Designing a minibinder for a VHS domain-containing protein

The target is a VHS domain-containing protein from Mesangiospermae, or possibly one domain of it: MDSSRRAVESYWRSRMIDAATSDEDKVTPVYKLEEICELLRSSHVSIVKDVSEFMLKRLDHKSPLVKQKALRLIKYAVGKSGAEFRREMQRHSVAVKHQNWFPKWAYGN

The starting minibinder is: MDALDALERVIERLRRRSSSGNPSASSLRAIARVFQRFFFMIVNPGGADGAMAEEVEEELEELESA

Computed backbone of the complex, before any changes:
Amino acid sequence: MDSSRRAVESYWRSRMIDAATSDEDKVTPVYKLEEICELLRSSHVSIVKDVSEFMLKRLDHKSPLVKQKALRLIKYAVGKSGAEFRREMQRHSVAVKHQNWFPKWAYGN
Amino acid sequence: MDALDALERVIERLRRRSSSGNPSASSLRAIARVFQRFFFMIVNPGGADGAMAEEVEEELEELESA
Repeated sequence: MDSSRRAVESYWRSRMIDAATSDEDKVTPVYKLEEICELLRSSHVSIVKDVSEFMLKRLDHKSPLVKQKALRLIKYAVGKSGAEFRREMQRHSVAVKHQNWFPKWAYGN
Repeated sequence: MDALDALERVIERLRRRSSSGNPSASSLRAIARVFQRFFFMIVNPGGADGAMAEEVEEELEELESA
């Protein structure tokens, strides 16, 4: 795969996640959540890992509204996006729990 | 109303109270901690328990009192 094509595709997937977790005071439409679920169900594991990381970056966003939308997106997708995505999210959740269980004051990135 | 709706309402009140500036460092840490606990509960539905649910409620109360 050409690295220019890969970068463009990754950019558009990141934009899709950003649009579903916008810092706007309005509810994310269900069709945007479903688009992301379809992407996750139809994608190679490397893409699933990338998209998962985009979602977690939004969960670490400074804006509580963005965090809230990221959490609702994750909740929606975990039940509907297949086993690879669920396993990836569970893997990340164990890492996050460990950080919070040993209380060091850290801002999310 | 589920726990995510309760979290949303607490966050909405905190945003309104800090409309002129940024939330305090302690508020930001508490918010981050609550969201990470919700993340764990959401992706591990068989792993959440009563003690974890109580921790989330206590964290939400701390956020409201800050």

All structures and effects here come from comparing computed models of the interface, and none is measured.

Problem: The starting design is the first reference, the best design so far against which a mutant is judged. Its D5, in helix 1, forms a salt bridge with target R72. In helix 2, L28 has no steady partner, while F39 sits among target L56, L59, I74, M89, H92, S93 and V96. What do D5S, L28I and F39Y do together?

Solution: The mutant ranks worse. S5 loses the salt bridge, binder L4 leaves R72, and I28 stays unengaged. Y39 keeps its neighbours and adds hydrogen bonds to the target backbone at M89 and S93. The lost charge pair or a hydroxyl in a largely nonpolar pocket could be responsible.

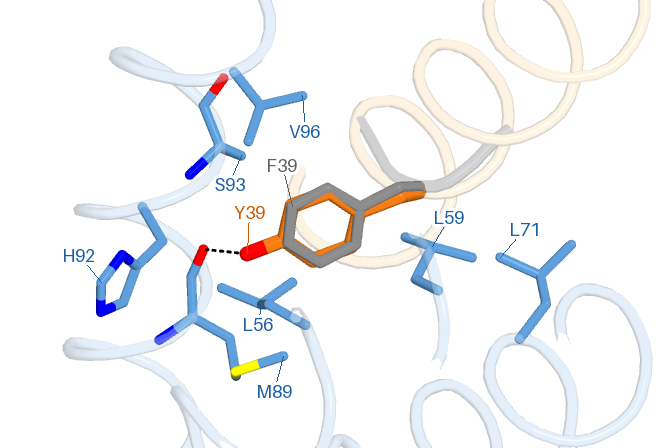
F39Y among target L56, L59, L71, M89, H92, S93 and V96, with the old side chain gray, the new one orange and target residues blue. Each close-up shows one of several predicted models, with close polar atoms joined by dashes; the text follows the consensus of the predictions, so the two can differ.

Problem: Binder V43, at the end of helix 2, rests against target V78, M89 and Q90 and makes a backbone hydrogen bond to Q90. How does V43N fare?

Solution: The predicted effect is strongly negative, and the mutant cannot be placed reliably on the target. Asparagine is close to valine in size but polar, so this patch probably needs a hydrophobic partner.

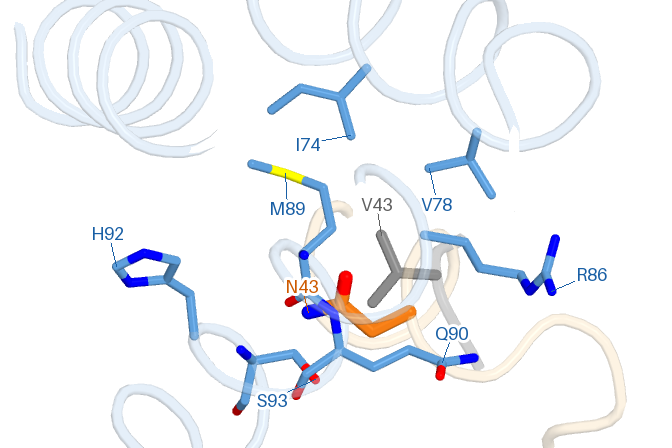
V43N laid onto the reference pose, near target I74, V78, R86, M89 and Q90.

Problem: In binder helix 1, L7 only grazes target L71. What follows from L7F?

Solution: This mutant is expected to be a much weaker binder, and its position on the target is uncertain. Leucine's faint contact does not explain so large a loss. Perhaps the ring crowds the interface or disturbs the binder's own helices.

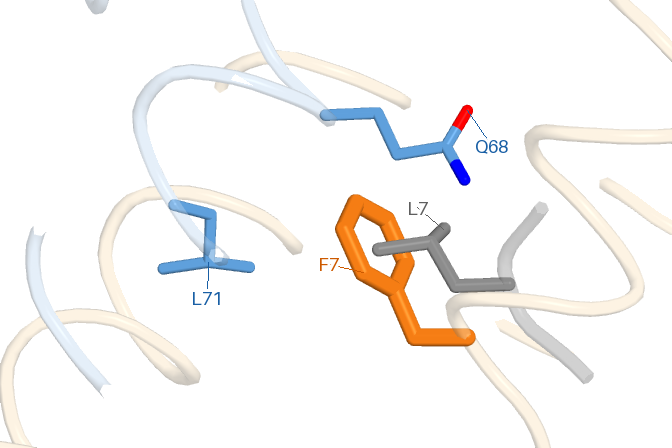
L7F beside target Q68 and L71.

Problem: Binder D5 pairs with target R72, and F35 in helix 2 lies against target L59, K67, Q68 and L71. What is the effect of D5E with F35Y?

Solution: The pair is predicted to be damaging. E5 keeps the charge but loses the salt bridge. Y35 hydrogen bonds to the backbone of target P64 and retains K67 and L71, but leaves L59 and Q68. Binder E8 also loses its bridge to R72, and binder I11 its contact with P64. Helix 1 may have shifted, though either substitution could cause that.

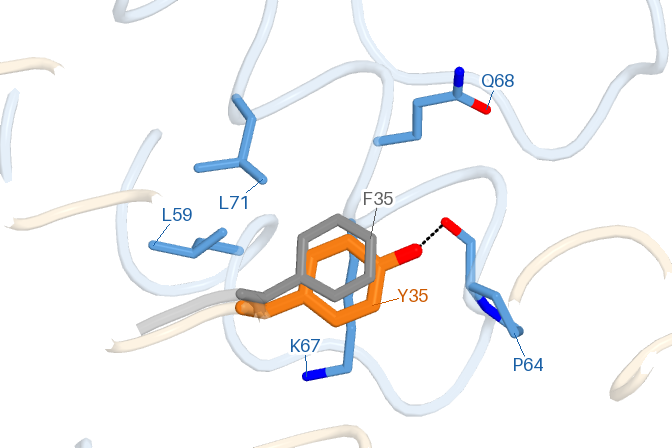
F35Y with target L59, P64, K67, Q68 and L71.

Problem: Along binder helix 2, Q36 touches target V96 and N100, R37 has no lasting contact, and I42 meets target L71 and K75. How does a mutant with Q36R, R37K and I42V compare?

Solution: It ranks better and becomes the reference, with all three substitutions carried forward. R36 and V42 keep the same partners and K37 has none, so the contacts do not explain the gain or single out its source.

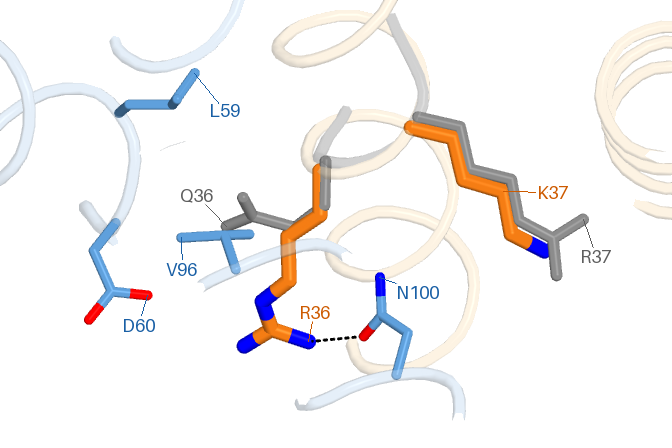
Q36R and R37K, with target L59, D60, V96 and N100.

Problem: N22 lies in a binder loop and makes no steady contact with the target. Does N22T matter?

Solution: It is predicted to be tolerated, with no clear gain, and the reference stays. T22 finds no partner either, as suits a position away from the interface.

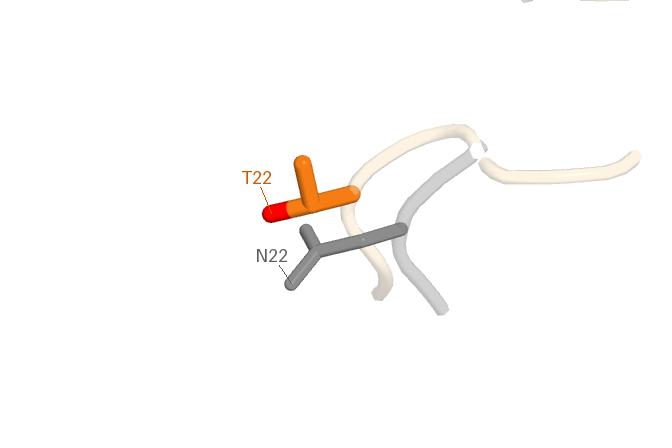
N22T, with no target residue close enough to draw.

Problem: Binder D5 makes its salt bridge with target R72, while binder R36 lies along target V96 and N100. What happens with D5Q and R36I?

Solution: The result is a far poorer predicted binder. Q5 has no partner, and binder L4 and E8 also lose R72. I36 keeps V96 and trades N100 for target F102, while binder M52 loses target K97. Every mutant that replaces D5 has ranked worse and lost contacts with R72, which suggests that aspartate helps here, although none changes it alone.

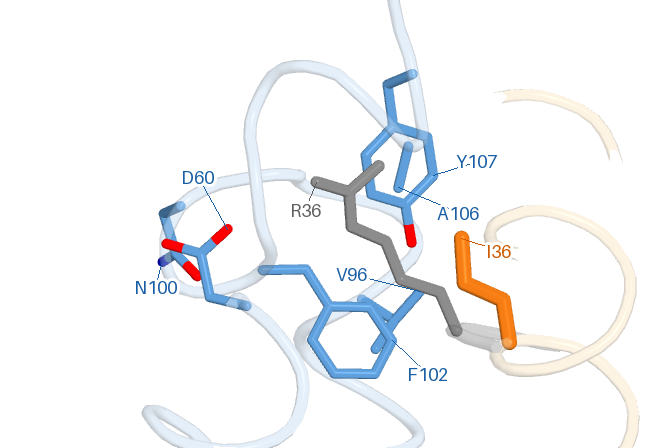
R36I with target D60, V96, N100, F102, A106 and Y107.

Problem: The ring of binder F35 contacts target L59, K67, Q68 and L71. What does F35A do?

Solution: The predicted effect is positive, and this mutant is the new reference. A35 only brushes L59, K67 and L71. Binder F39 regains a contact with target V96 seen in the starting design, while binder V42 loses L71. A small side chain may let helix 2 settle more comfortably than an aromatic ring does, which would also fit the earlier mutant containing tyrosine.

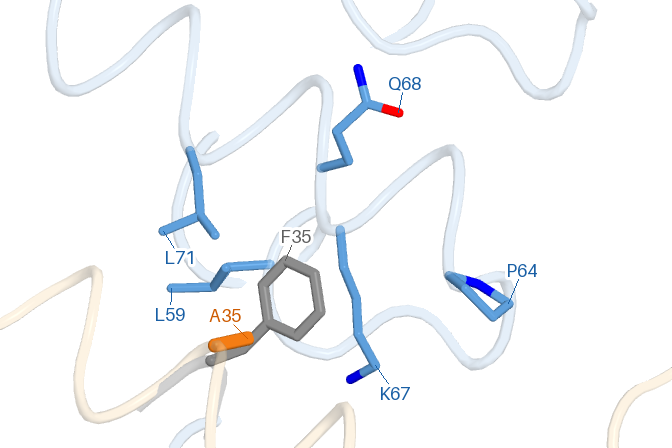
F35A with target L59, P64, K67, Q68 and L71.

Problem: In binder helix 1, R15 lightly touches target D25 and L65, and S18 has no regular partner. How do R15Q and S18Q fare together?

Solution: The mutant ranks about the same, and neither substitution is kept. Q15 skims target P64 and L65, and Q18 remains free. Exchanging one marginal set of contacts for another seems to count for little.

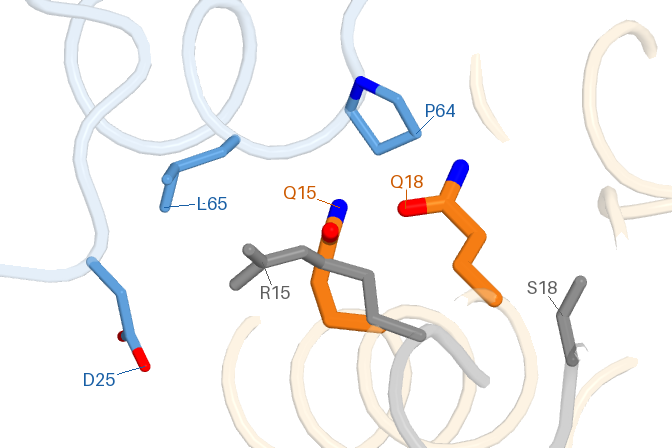
R15Q and S18Q, with target D25, P64 and L65.

Problem: Binder S18 has no steady hold on the target. What does S18Q do by itself?

Solution: It gives a poorer predicted binder and is dropped. Q18 makes no steady contact either, so the interface offers no explanation. R15Q may have offset this cost in the preceding mutant.

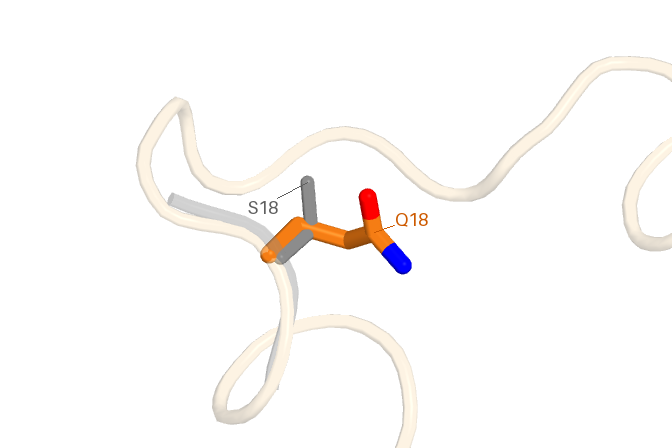
S18Q, with no target residue within drawing range.

Problem: Binder loop residue P23 just reaches target P64. In the current reference, R36 lies against target V96 and N100 and hydrogen bonds to N100. What comes of P23Q with R36K?

Solution: This mutant is expected to be a weaker binder. Q23 has no lasting contact, and the shorter K36 keeps only V96. Losing N100 may matter, as may removing a proline that stiffens the loop, but this mutant cannot separate the two.

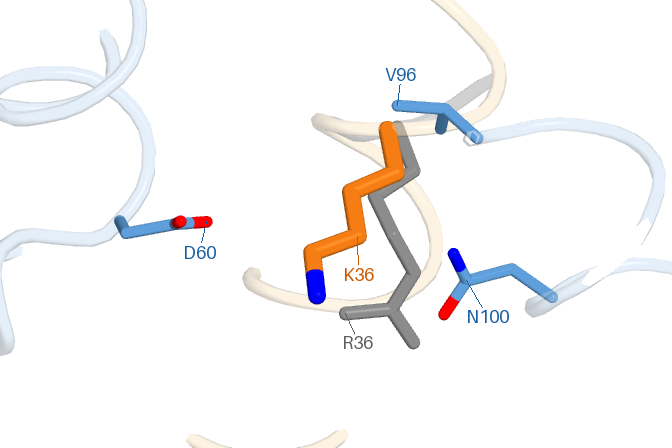
R36K near target D60, V96 and N100.

Problem: In binder helix 1, I11 touches target P64. E12 has no steady contact now, though in the starting design it lies near the like-charged target D25. What is the effect of I11A with E12R?

Solution: The pair is predicted to be advantageous, and both substitutions enter the reference. R12 forms a salt bridge with D25, and A11 meets target P64 and L65. Binder L4 gains a backbone hydrogen bond to target Q68, binder L7 reaches Q68, and binder L14 reaches P64. Plausibly the smaller alanine lets helix 1 approach while arginine supplies a complementary charge, but neither is tested alone.

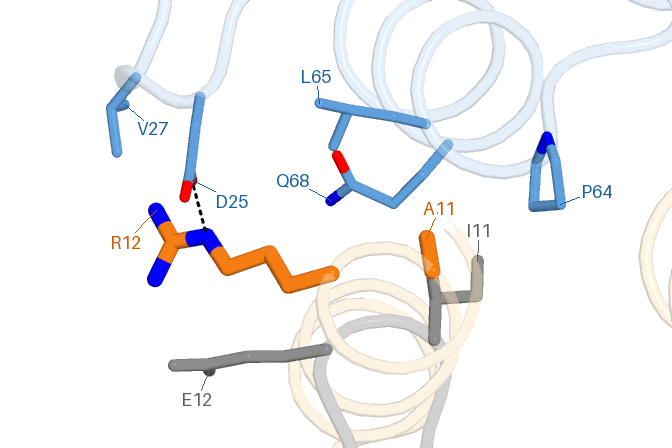
I11A and E12R with target D25, V27, P64, L65 and Q68.

Problem: Binder E8, in helix 1, leans on target Q68. How does E8D compare?

Solution: The predicted effect is neutral, so E8 stays. D8 still touches Q68, and elsewhere binder R36 picks up target W101. Either length of acidic side chain appears to serve.

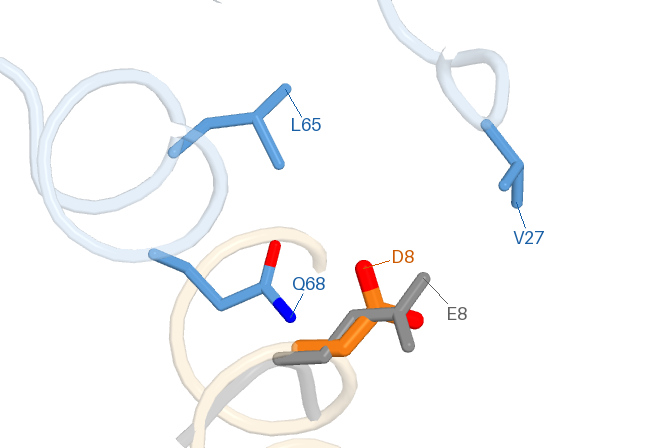
E8D beside target V27, L65 and Q68.

Problem: Near the end of binder helix 2, V42 contacts target K75. What does V42W change?

Solution: The rank is essentially unchanged, and valine is retained. W42 reaches target L71 as well as K75. Binder R15 gains target L65, binder A32 gains target K67, and binder R36 forms a salt bridge with target D60. However, binder L7 loses target Q68 and binder F38 loses L71. There seems to be room for a large ring, with gains and losses roughly cancelling.

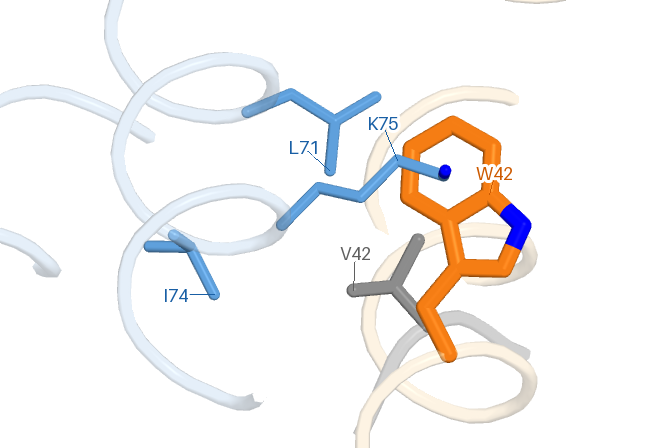
V42W with target L71, I74 and K75.

Problem: Binder L7 now rests on target Q68, and binder R15 holds target D23 through a salt bridge and a hydrogen bond to its backbone. How do L7A and R15W fare?

Solution: The mutant ranks far worse. A7 has no steady contact, and W15 lies against Q68 instead of D23. Binder L4 loses its hydrogen bond to Q68 and its contact with target R72, and binder A11 leaves target L65. Helix 1 probably loses its seating, whether through the missing leucine, the missing charge or the added bulk.

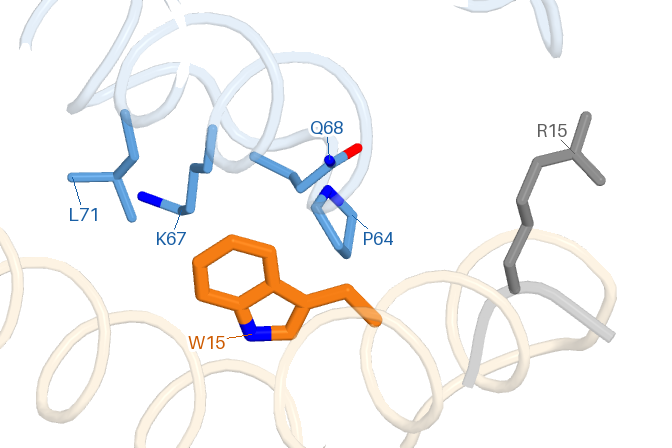
R15W with the old binder laid onto the new pose, near target P64, K67, Q68 and L71.

Problem: F40, in binder helix 2, lies across target S93, K97 and W101. What is the effect of F40M?

Solution: The substitution is predicted to be tolerated but is not adopted. M40 keeps S93 and K97 and gives up W101. Binder F38 gains target K75, while binder V43 loses its packing against target Q90. A flexible hydrophobic chain can apparently stand in for the ring.

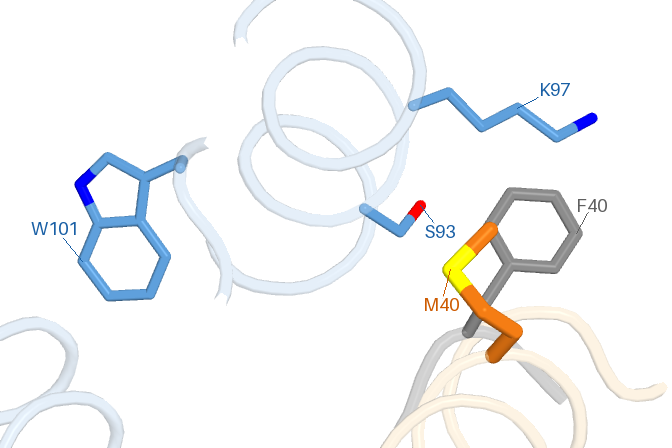
F40M against target S93, K97 and W101.

Problem: In the present reference, binder R36 touches only target V96. What does R36K do alone?

Solution: It ranks about level with the reference, which is kept. K36 also touches V96, presumably through its similar hydrocarbon stem. This points toward P23Q as the cause of the earlier loss, though only tentatively, because R36 also holds target N100 in that earlier reference.

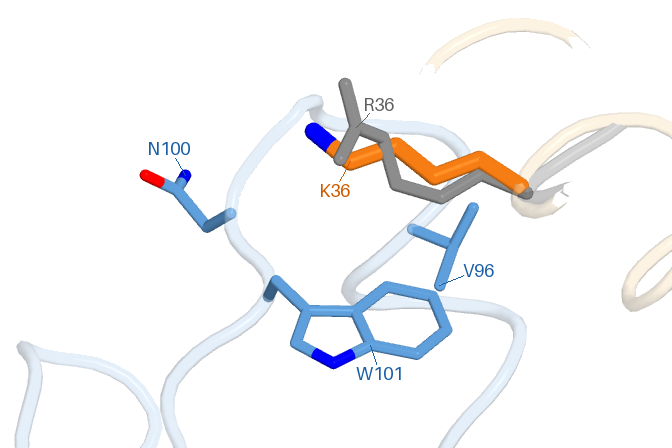
R36K with target V96, N100 and W101.

The best design overall carries I11A, E12R, F35A, Q36R, R37K and I42V. It ranks far better than the start, and its interface is predicted with confidence. Its sequence is: MDALDALERVARRLRRRSSSGNPSASSLRAIARVARKFFFMVVNPGGADGAMAEEVEEELEELESA

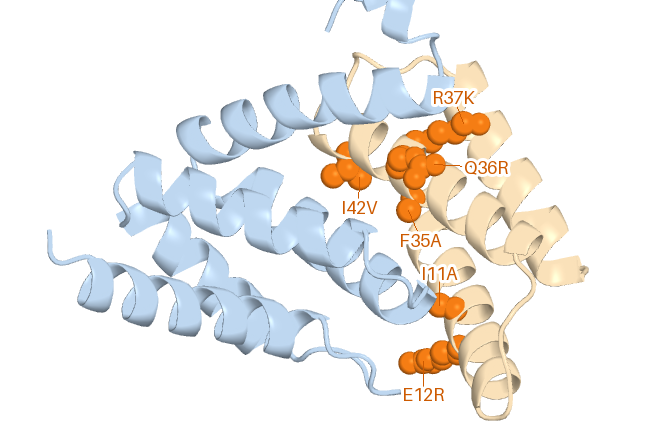
The final complex, with the target pale blue, the binder pale orange and side chains that differ from the start as orange spheres.

The predictions favor a hydrophobic face on binder helix 2. F39 fills the pocket lined by target L56, L59, I74, M89, H92, S93 and V96, while V43 covers target V78, M89 and Q90. Around them, binder F38 meets target L71, binder N44 hydrogen bonds to target S93, and binder M52 meets target W101. Binder position 35 does better with alanine than with phenylalanine. Its neighbours are more permissive: position 36 accepts arginine or lysine in the final design, 40 accepts phenylalanine or methionine, and 42 accepts valine or tryptophan.

On binder helix 1, the models favor a small residue at 11 together with arginine at 12. Binder L4, L7, A11 and L14 follow the target surface from R72 to P64, where binder L28 and I31 join in from helix 2. Binder R12 and R15 pair with the acidic target residues D25 and D23, and binder position 8 takes either acid.

The clearest things to avoid in the binder are polar asparagine at 43 and bulky phenylalanine at 7, followed by glutamine alone at 18. The predictions also caution against replacing D5, against tyrosine at 35 or 39, isoleucine at 36 or glutamine at 23, and against L7A with R15W, although each of these warnings comes from a mutant with several substitutions.